The starting design is a 67-residue minibinder modeled against a thioredoxin-dependent peroxiredoxin from the Parcubacteria group. All structures and binding effects described here are computed predictions, not measurements.

Target sequence: MNIKIGQKLPNFTGQTFDGQEIDLAKLAGESNVVLYFYPKDDTSGCTVEGIEFSELNKEFRKLNTWVFGMSRDNLDSHQRFCHKHNIHLSLLSDAEGKYGQKLGILKETGSFKRTTILAGRDGKIKHIWENVKANGHAQEVLSKVKELEHQAQKKLALGKDLGPARRNYQKPGQRAASRSKFRKN

Starting design: MERYKIVVSEIQDGDEPFYAARIVPRDGSYTIHAALTPPSYGKTPEEAERNAREFLRDNGDVMLPPR

Backbone model:
């Protein structure tokens, strides 16, 4: 795997269902982005995963989060898959496997390992799930997004309460007392 | 809804087509929310459109927020 937590999400550009170009890096600068990678349309595990993410899509959007599935299947296959199984998600195509190769998530067969990446609103990877089991995974991801949004809300409230100058005023003596730890960020 | 219209397209699937209904702003504007809202599907144009109207009614406040 060629990615790690804290790194910027490598950019993907591709077409939406209506043929418009999408730029995932721009989205991840304004919203959380969930990318779930699956081996192939219309297989049992991929169908379970797609249905479960589809059922929670509104909950992700309530948390300012876009959910995308990605495989090497083309957009026509994705539309047939979504129609057949009543899946209501945006599915992306990496037909040549270039994005999968960049991320280091291709199997020897050339299809994707079942992997999920969560990028935060700063465009950085916050969590990676490897060797994903499809059943229950969408709820697992939603729970992580809720955790991140809750933590972000707490930091915003503290920033507003203290103001930049007053935060420094409250802390100086405490830092001087302890020397096992040096860094504050 | 008054801000959006539904555009239905035929999708070929062998000998039996199906239909995709997309939600598009009426004023001709492009929004990323509309572009990323998944289509609704049906075996007839009417079914696809009905499913899209239901989606918009149930999810439009979240999926297609005001500008």
């Amino acid at each position: 795997m060629n990615i790690k937590i804290g790194q910027k999400l490598p950019n993907f550009t591709g077409q939406t269902f209506d043929g418009q170009e999408i730029d995932l890096a721009k989205l991840a600068g304004e919203s959380n982005v969930v990318l779930y990678f699956y081996p192939k349309d219309d297989t049992s595990g991929c169908t379970v995963e797609g249905i479960e993410f589809s059922e929670l899509n509104k909950e992700f959007r309530k948390l300012n989060t876009w959910v995308f599935g990605m495989s090497r299947d083309n957009l026509d296959s994705h539309q047939r898959f979504c129609h057949k199984h009543n899946i209501h998600l945006s599915l992306l195509s990496d037909a040549e496997g270039k994005y999968g190769q960049k991320l280091g998530i291709l199997k020897e067969t050339g299809s994707f390992k079942r992997t999920t990446i969560l990028a935060g609103r700063d465009g950085k990877i916050k969590h990676i799930w490897e060797n994903v089991k499809a059943n229950g995974h969408a709820q697992e991801v939603l729970s992580k997004v809720k955790e991140l949004e809750h933590q972000a809300q707490k930091k915003l409230a503290l920033g507003k309460d203290l103001g930049p100058a007053r935060r420094n005023y409250q802390k100086p003596g405490q830092r001087a007392a302890s020397r096992s730890k040096f860094r504050k960020n | 809804m008054e801000r959006y219209k539904i555009v239905v397209s035929e999708i070929q699937d062998g000998d039996e087509p199906f239909y995709a209904a997309r939600i598009v702003p009426r004023d001709g504007s492009y929004t990323i929310h509309a572009a990323l809202t998944p289509p609704s599907y049906g075996k007839t144009p009417e079914e696809a459109e009905r499913n899209a109207r239901e989606f918009l009614r149930d999810n439009g406040d979240v999926m297609l927020p005001p500008r």

Binder L36, in helix 1, sits among target I22, L27, W66 and F68 and makes a backbone hydrogen bond to target S90. In the following loop, binder P38 rests against target H88 and L89, and P39 against target F17. Binder F18 and Y41, on strands 2 and 3, cover the target helix bearing Q79 and H83. From binder helix 2, F55 meets target H88, while V62 and M63 meet target R61. Each design below adds substitutions to the best design so far, called the template.

## Design 1: A35G/P39L/N59T

A35G/P39L/N59T likely makes the binder a looser one than the template. In the template, binder A35 grazes target T16, P39 lies against target F17, and N59 grazes target K58. The variant cannot be placed reliably, so its contacts are unknown. Glycine can loosen a helix and leucine needs more room than proline, but no single substitution can be blamed.

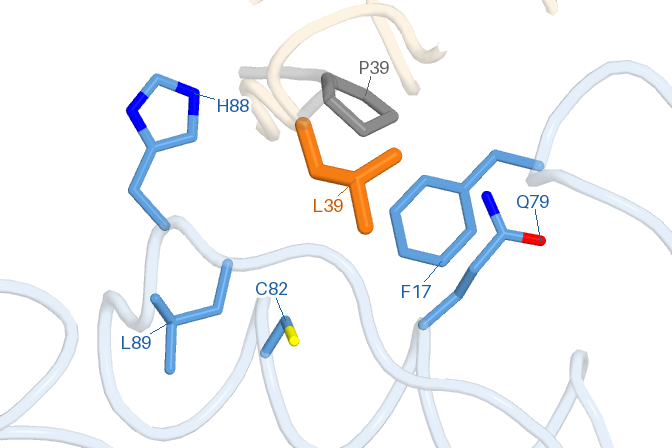
P39L laid onto the template's pose near target F17, H88 and L89, with the old side chain gray, the new one orange and target residues blue. The close-ups each come from a single predicted structure, whose polar contacts are dashed; only those that persist from model to model count as bonds in the text.

## Design 2: N59R

N59R is predicted to leave the binder's hold on the target much looser than the template's. The original asparagine, in binder helix 2, only brushes target K58, and the variant has no dependable pose. Arginine would bring a long, positive side chain near that lysine, so repulsion or crowding is a plausible cause.

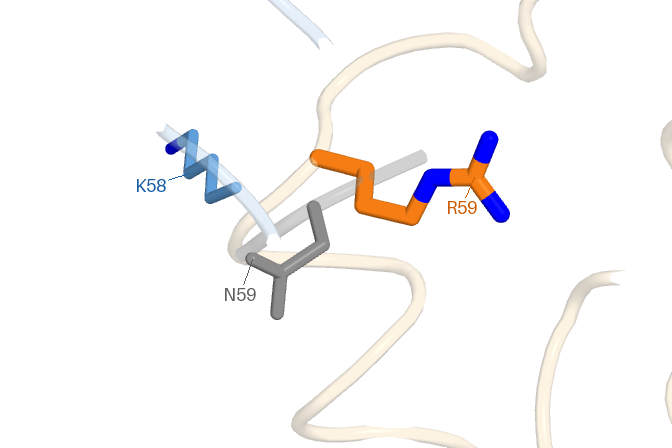
N59R laid onto the template's pose beside target K58.

## Design 3: M63T

What is modeled here is M63T, and it appears to impair binding. Binder M63 lies along target R61, whereas threonine scarcely reaches it, and the pose shifts. The short, branched side chain probably covers less of the arginine's hydrocarbon stem, and it is also less suited to a helix.

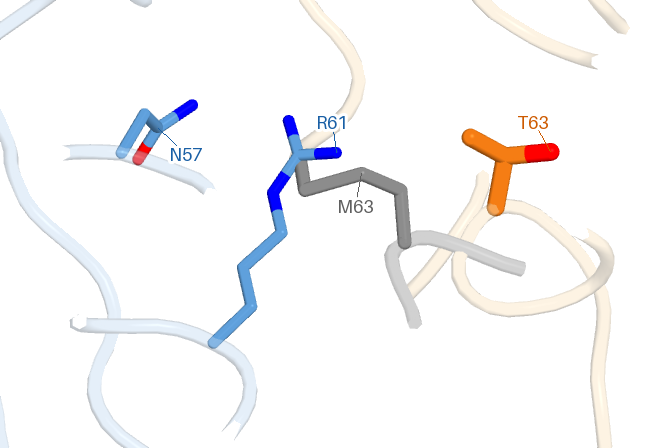
M63T with target N57 and R61.

## Design 4: F55H

Relative to the template, F55H makes the predicted interaction weaker. Like the phenylalanine it replaces, binder H55 rests against target H88. It also adds a hydrogen bond to that residue, and the pose shifts. The bond may not repay the cost of removing water from a more polar ring, which suggests that this site prefers nonpolar contact.

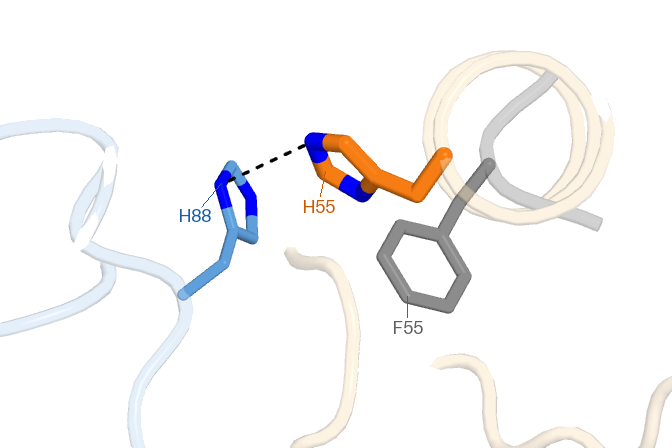
F55H beside target H88.

## Design 5: F18V/S40L/F55Y

F18V/S40L/F55Y likely yields a much looser binder than the template. Binder F18 originally spans target Q79, R80 and H83, while S40 skims target H88 and F55 presses against it. No reliable arrangement emerges for the variant. Valine would cover less of the target helix, and leucine and tyrosine both add bulk near target H88, but these effects cannot be separated.

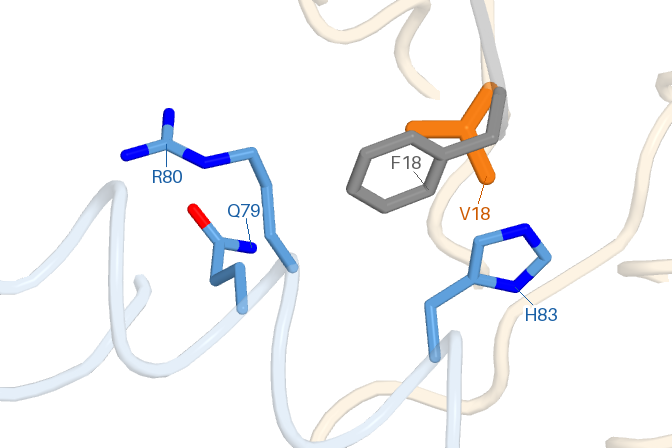
F18V laid onto the template's pose, with target Q79, R80 and H83.

## Design 6: L36H/Y41I/M63V

L36H/Y41I/M63V leaves the computed hold far looser than the template's. In the template, binder L36 fills the hydrophobic patch of target I22, L27, W66 and F68, Y41 lies over target Q79, C82 and H83, and M63 meets target R61. The variant's position is uncertain. A polar histidine seems a poor match for that patch, and the other substitutions shorten contacting side chains, so any of them could contribute.

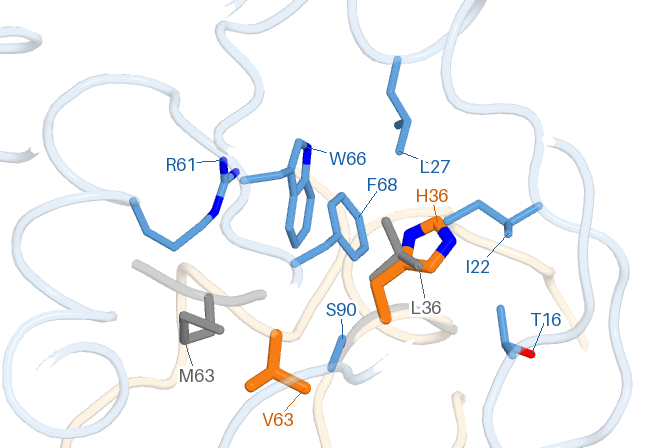
L36H and M63V laid onto the template's pose, with target I22, L27, R61, W66 and F68.

## Design 7: Y41M

The modeled substitution is Y41M, and it appears to impair binding. Binder Y41 presents a broad ring to target Q79, C82 and H83, and with methionine the complex is no longer placed with confidence. Because this substitution stands alone, it shows that the position matters to the prediction. A flexible chain probably substitutes poorly for a flat aromatic surface.

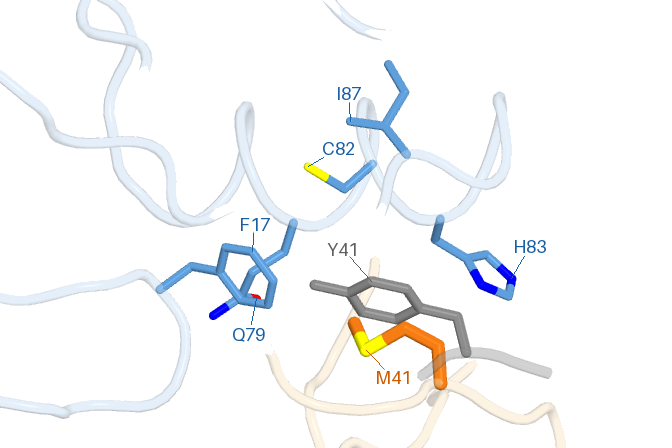
Y41M with target F17, Q79, C82 and H83.

## Design 8: F55E/D58F/M63R

Relative to the template, F55E/D58F/M63R makes the modeled interaction much weaker. All of these positions lie in binder helix 2, where F55 meets target H88, D58 makes a backbone hydrogen bond with target K58, and M63 meets target R61. The variant has no trustworthy pose. Charges replace nonpolar side chains at 55 and 63, the latter potentially repelling target R61, and a negative charge near target K58 disappears. Their individual shares are unknown.

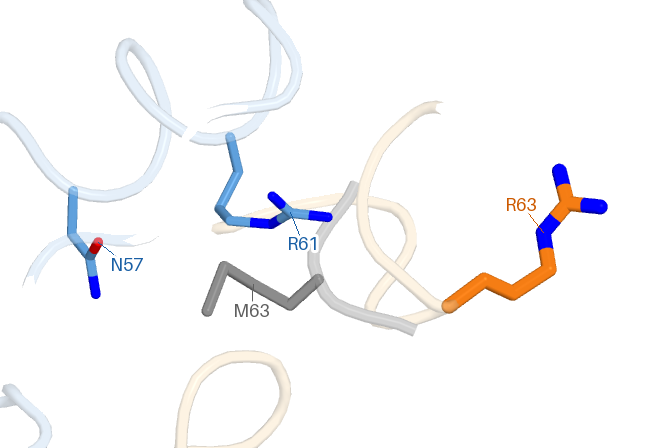
M63R laid onto the template's pose near target N57 and R61.

## Design 9: P38N

P38N likely makes a looser binder than the template. Binder N38 keeps the proline's contacts with target H88 and L89 and adds hydrogen bonds to the backbone of target I87 and L89. Binder M63 also gains contact with target N57. These gains do not explain the result. One possibility is that proline holds the binder loop in a useful shape that asparagine cannot maintain.

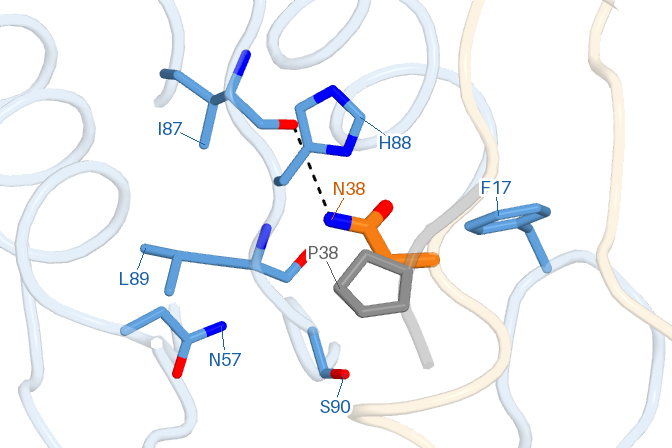
P38N with target I87, H88 and L89.

## Design 10: R22E/P39H/N59W

R22E/P39H/N59W is expected to leave the hold on the target looser than the template's. On binder strand 2, R22 lies against target D18, and glutamate puts a like charge beside that aspartate. Binder H39 retains contact with target F17 and adds a backbone hydrogen bond to target H88, while W59 settles against target N57 and K58. The pose shifts. Repulsion may outweigh the added contacts, although the charge reversal is not tested alone.

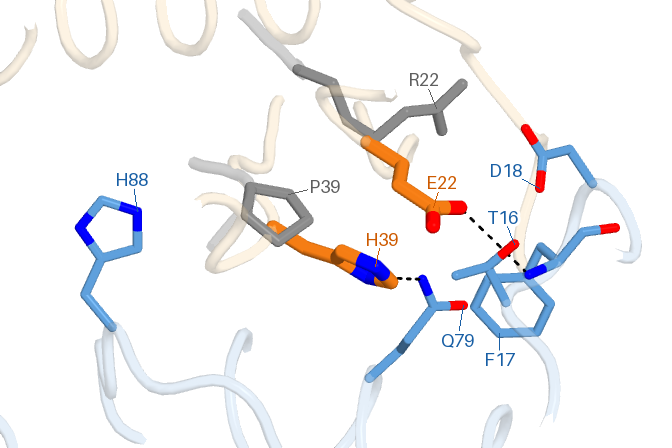
R22E and P39H with target F17, D18 and H88.

## Design 11: F18L/Y41R/D61E

Here the model carries F18L/Y41R/D61E, which appears to impair binding severely. In the template, binder F18 and Y41 together cover target Q79, R80, C82 and H83, while binder D61 only skims target K58. The variant cannot be positioned reliably. Losing both rings from one target helix is a plausible cause, consistent with Y41M, but a contribution from the conservative D61E cannot be excluded.

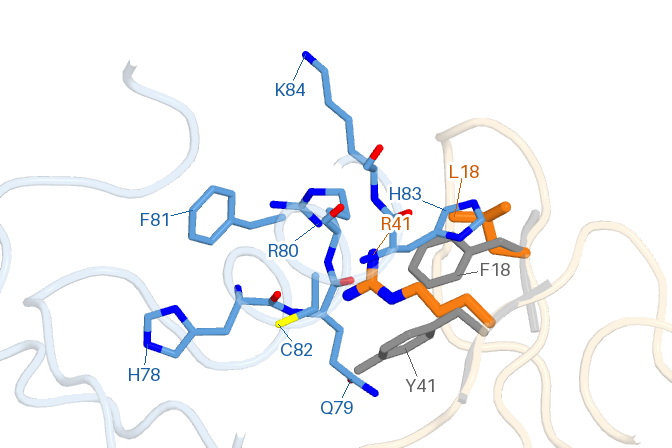
Y41R and F18L laid onto the template's pose, with target Q79, R80, C82 and H83.

## Design 12: S9T/P39A/M63F

Relative to the template, S9T/P39A/M63F makes the predicted interaction much stronger. Binder M63 engages target R61, whereas F63 also reaches target N57 and W66. Binder A39 keeps the contact with target F17, which T9 on strand 1 now brushes, where serine had no steady contact. Binder I11 also gains contact with target Q79.

A broad ring at 63 plausibly bridges the arginine stem and the tryptophan, which would fit the loss seen with the smaller threonine. Still, none of these substitutions is isolated, so the credit is shared. This design becomes the template.

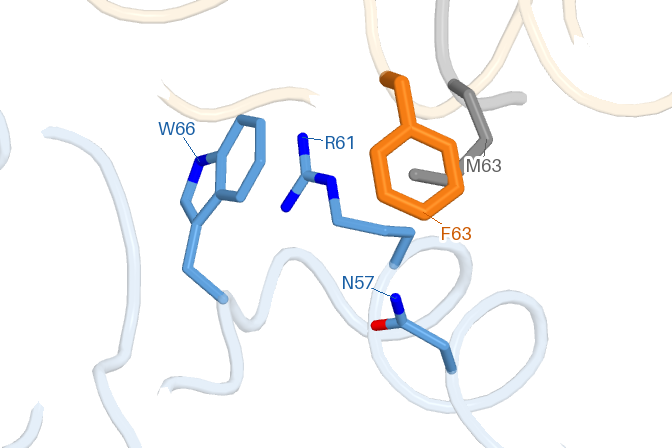
M63F with target N57, R61 and W66.

## Design 13: I11H

I11H likely makes a tighter binder than the new template. On binder strand 1, histidine preserves the isoleucine's contacts with target F17 and Q79 and adds a hydrogen bond to Q79. A ring with polar nitrogens seems well suited to a site bordered by an aromatic ring and an amide. The pose shifts, bringing binder R3 near the like charge of target R183, yet the net prediction is favorable. I11H is carried forward into the template.

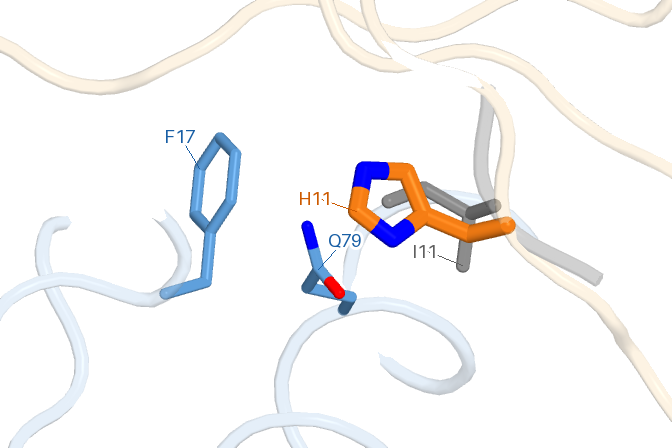
I11H with target F17 and Q79.

## Design 14: I23S

I23S leaves the modeled hold looser than the template's. Neither isoleucine nor serine at this position on binder strand 2 touches the target steadily, so direct contacts offer no explanation. The pose shifts, binder I32 loses target K26, and binder R3 moves away from target R183. The isoleucine may support the binder's own fold, making the effect indirect.

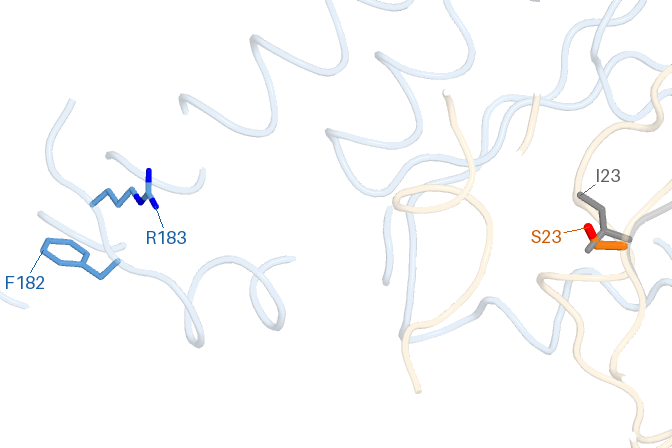
I23S with target F182 and R183.

## Design 15: F55S

What is modeled next is F55S, and it appears to impair binding greatly. Binder S55 loses the phenylalanine's steady contact with target H88. As the pose shifts, binder A20 leaves target F17, I32 trades target K26 for I22, and Y30 gains target Q20. Together with the loss on F55H, this suggests that position 55 needs both size and nonpolar character.

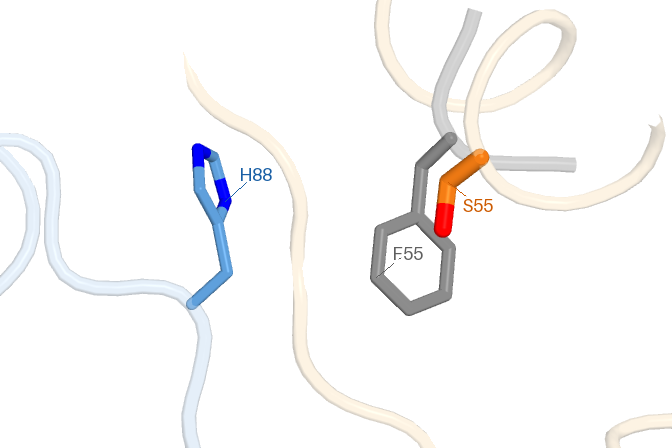
F55S beside target H88.

## Design 16: R26L/P66V/R67I

Relative to the template, R26L/P66V/R67I makes the computed interaction weaker. Binder R26, in a loop, hydrogen-bonds to target N185, which a leucine side chain cannot do. At the binder's C-terminus, V66 loses the proline's light touch on target S178, and position 67 has no steady contact before or after. The pose shifts, binder I32 loses target K26, and the hydrogen bond from binder H33 to target E30 disappears. The new hydrophobic side chains thus find no steady partners, though no one substitution is shown to cause the loss.

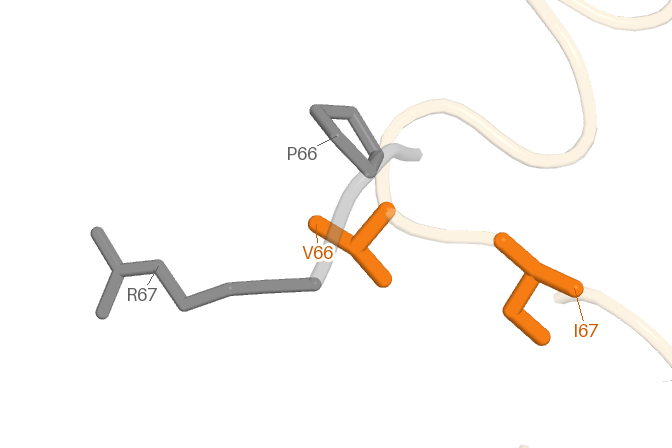
R67I and P66V, with the old binder laid onto the new pose and no target residue close enough to be drawn.

## The final design

The best design overall is design 13, which carries S9T/I11H/P39A/M63F. It has a confidently modeled interface and is predicted to bind far better than the starting design.

Final sequence: MERYKIVVTEHQDGDEPFYAARIVPRDGSYTIHAALTPASYGKTPEEAERNAREFLRDNGDVFLPPR

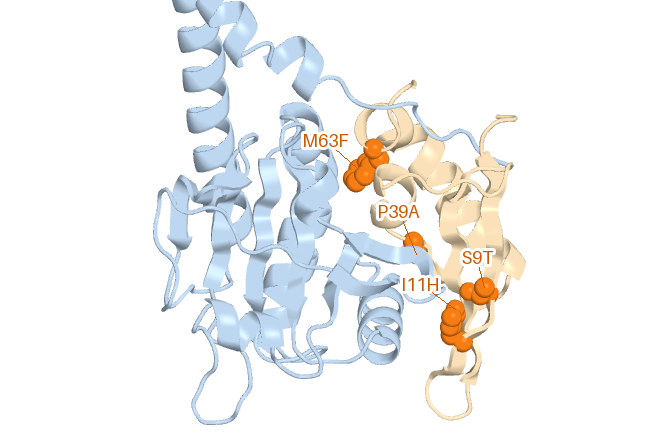
The final complex, with the target pale blue, the binder pale orange and the side chains that differ from the start as orange spheres.

## What the target favors

The predictions favor broad hydrophobic and aromatic contacts. Single substitutions support phenylalanine at binder 55 against target H88, tyrosine at 41 against target Q79, C82 and H83, and proline at 38 against target H88 and L89. They also favor histidine at binder 11, which meets target F17 while hydrogen-bonding to Q79, and isoleucine at 23, away from the interface.

Other preferences rest on contacts and combined substitutions, so they are less certain. These are leucine at binder 36 in the patch around target W66 and F68, phenylalanine at 18 over target Q79, R80 and H83, and phenylalanine at 63 across target N57, R61 and W66. Alanine at binder 39 is compatible with target F17, and arginine at binder 22 forms a salt bridge with target D18 in the final model.

The predictions disfavor shrinking the side chains at binder 55 and 63, replacing the ring at 41, and placing arginine at 59 beside target K58. An acidic residue next to target D18 is also suspect. An added hydrogen bond is not enough in itself: it accompanies a predicted gain at binder 11, but predicted losses where it costs the proline at 38 or the nonpolar ring at 55.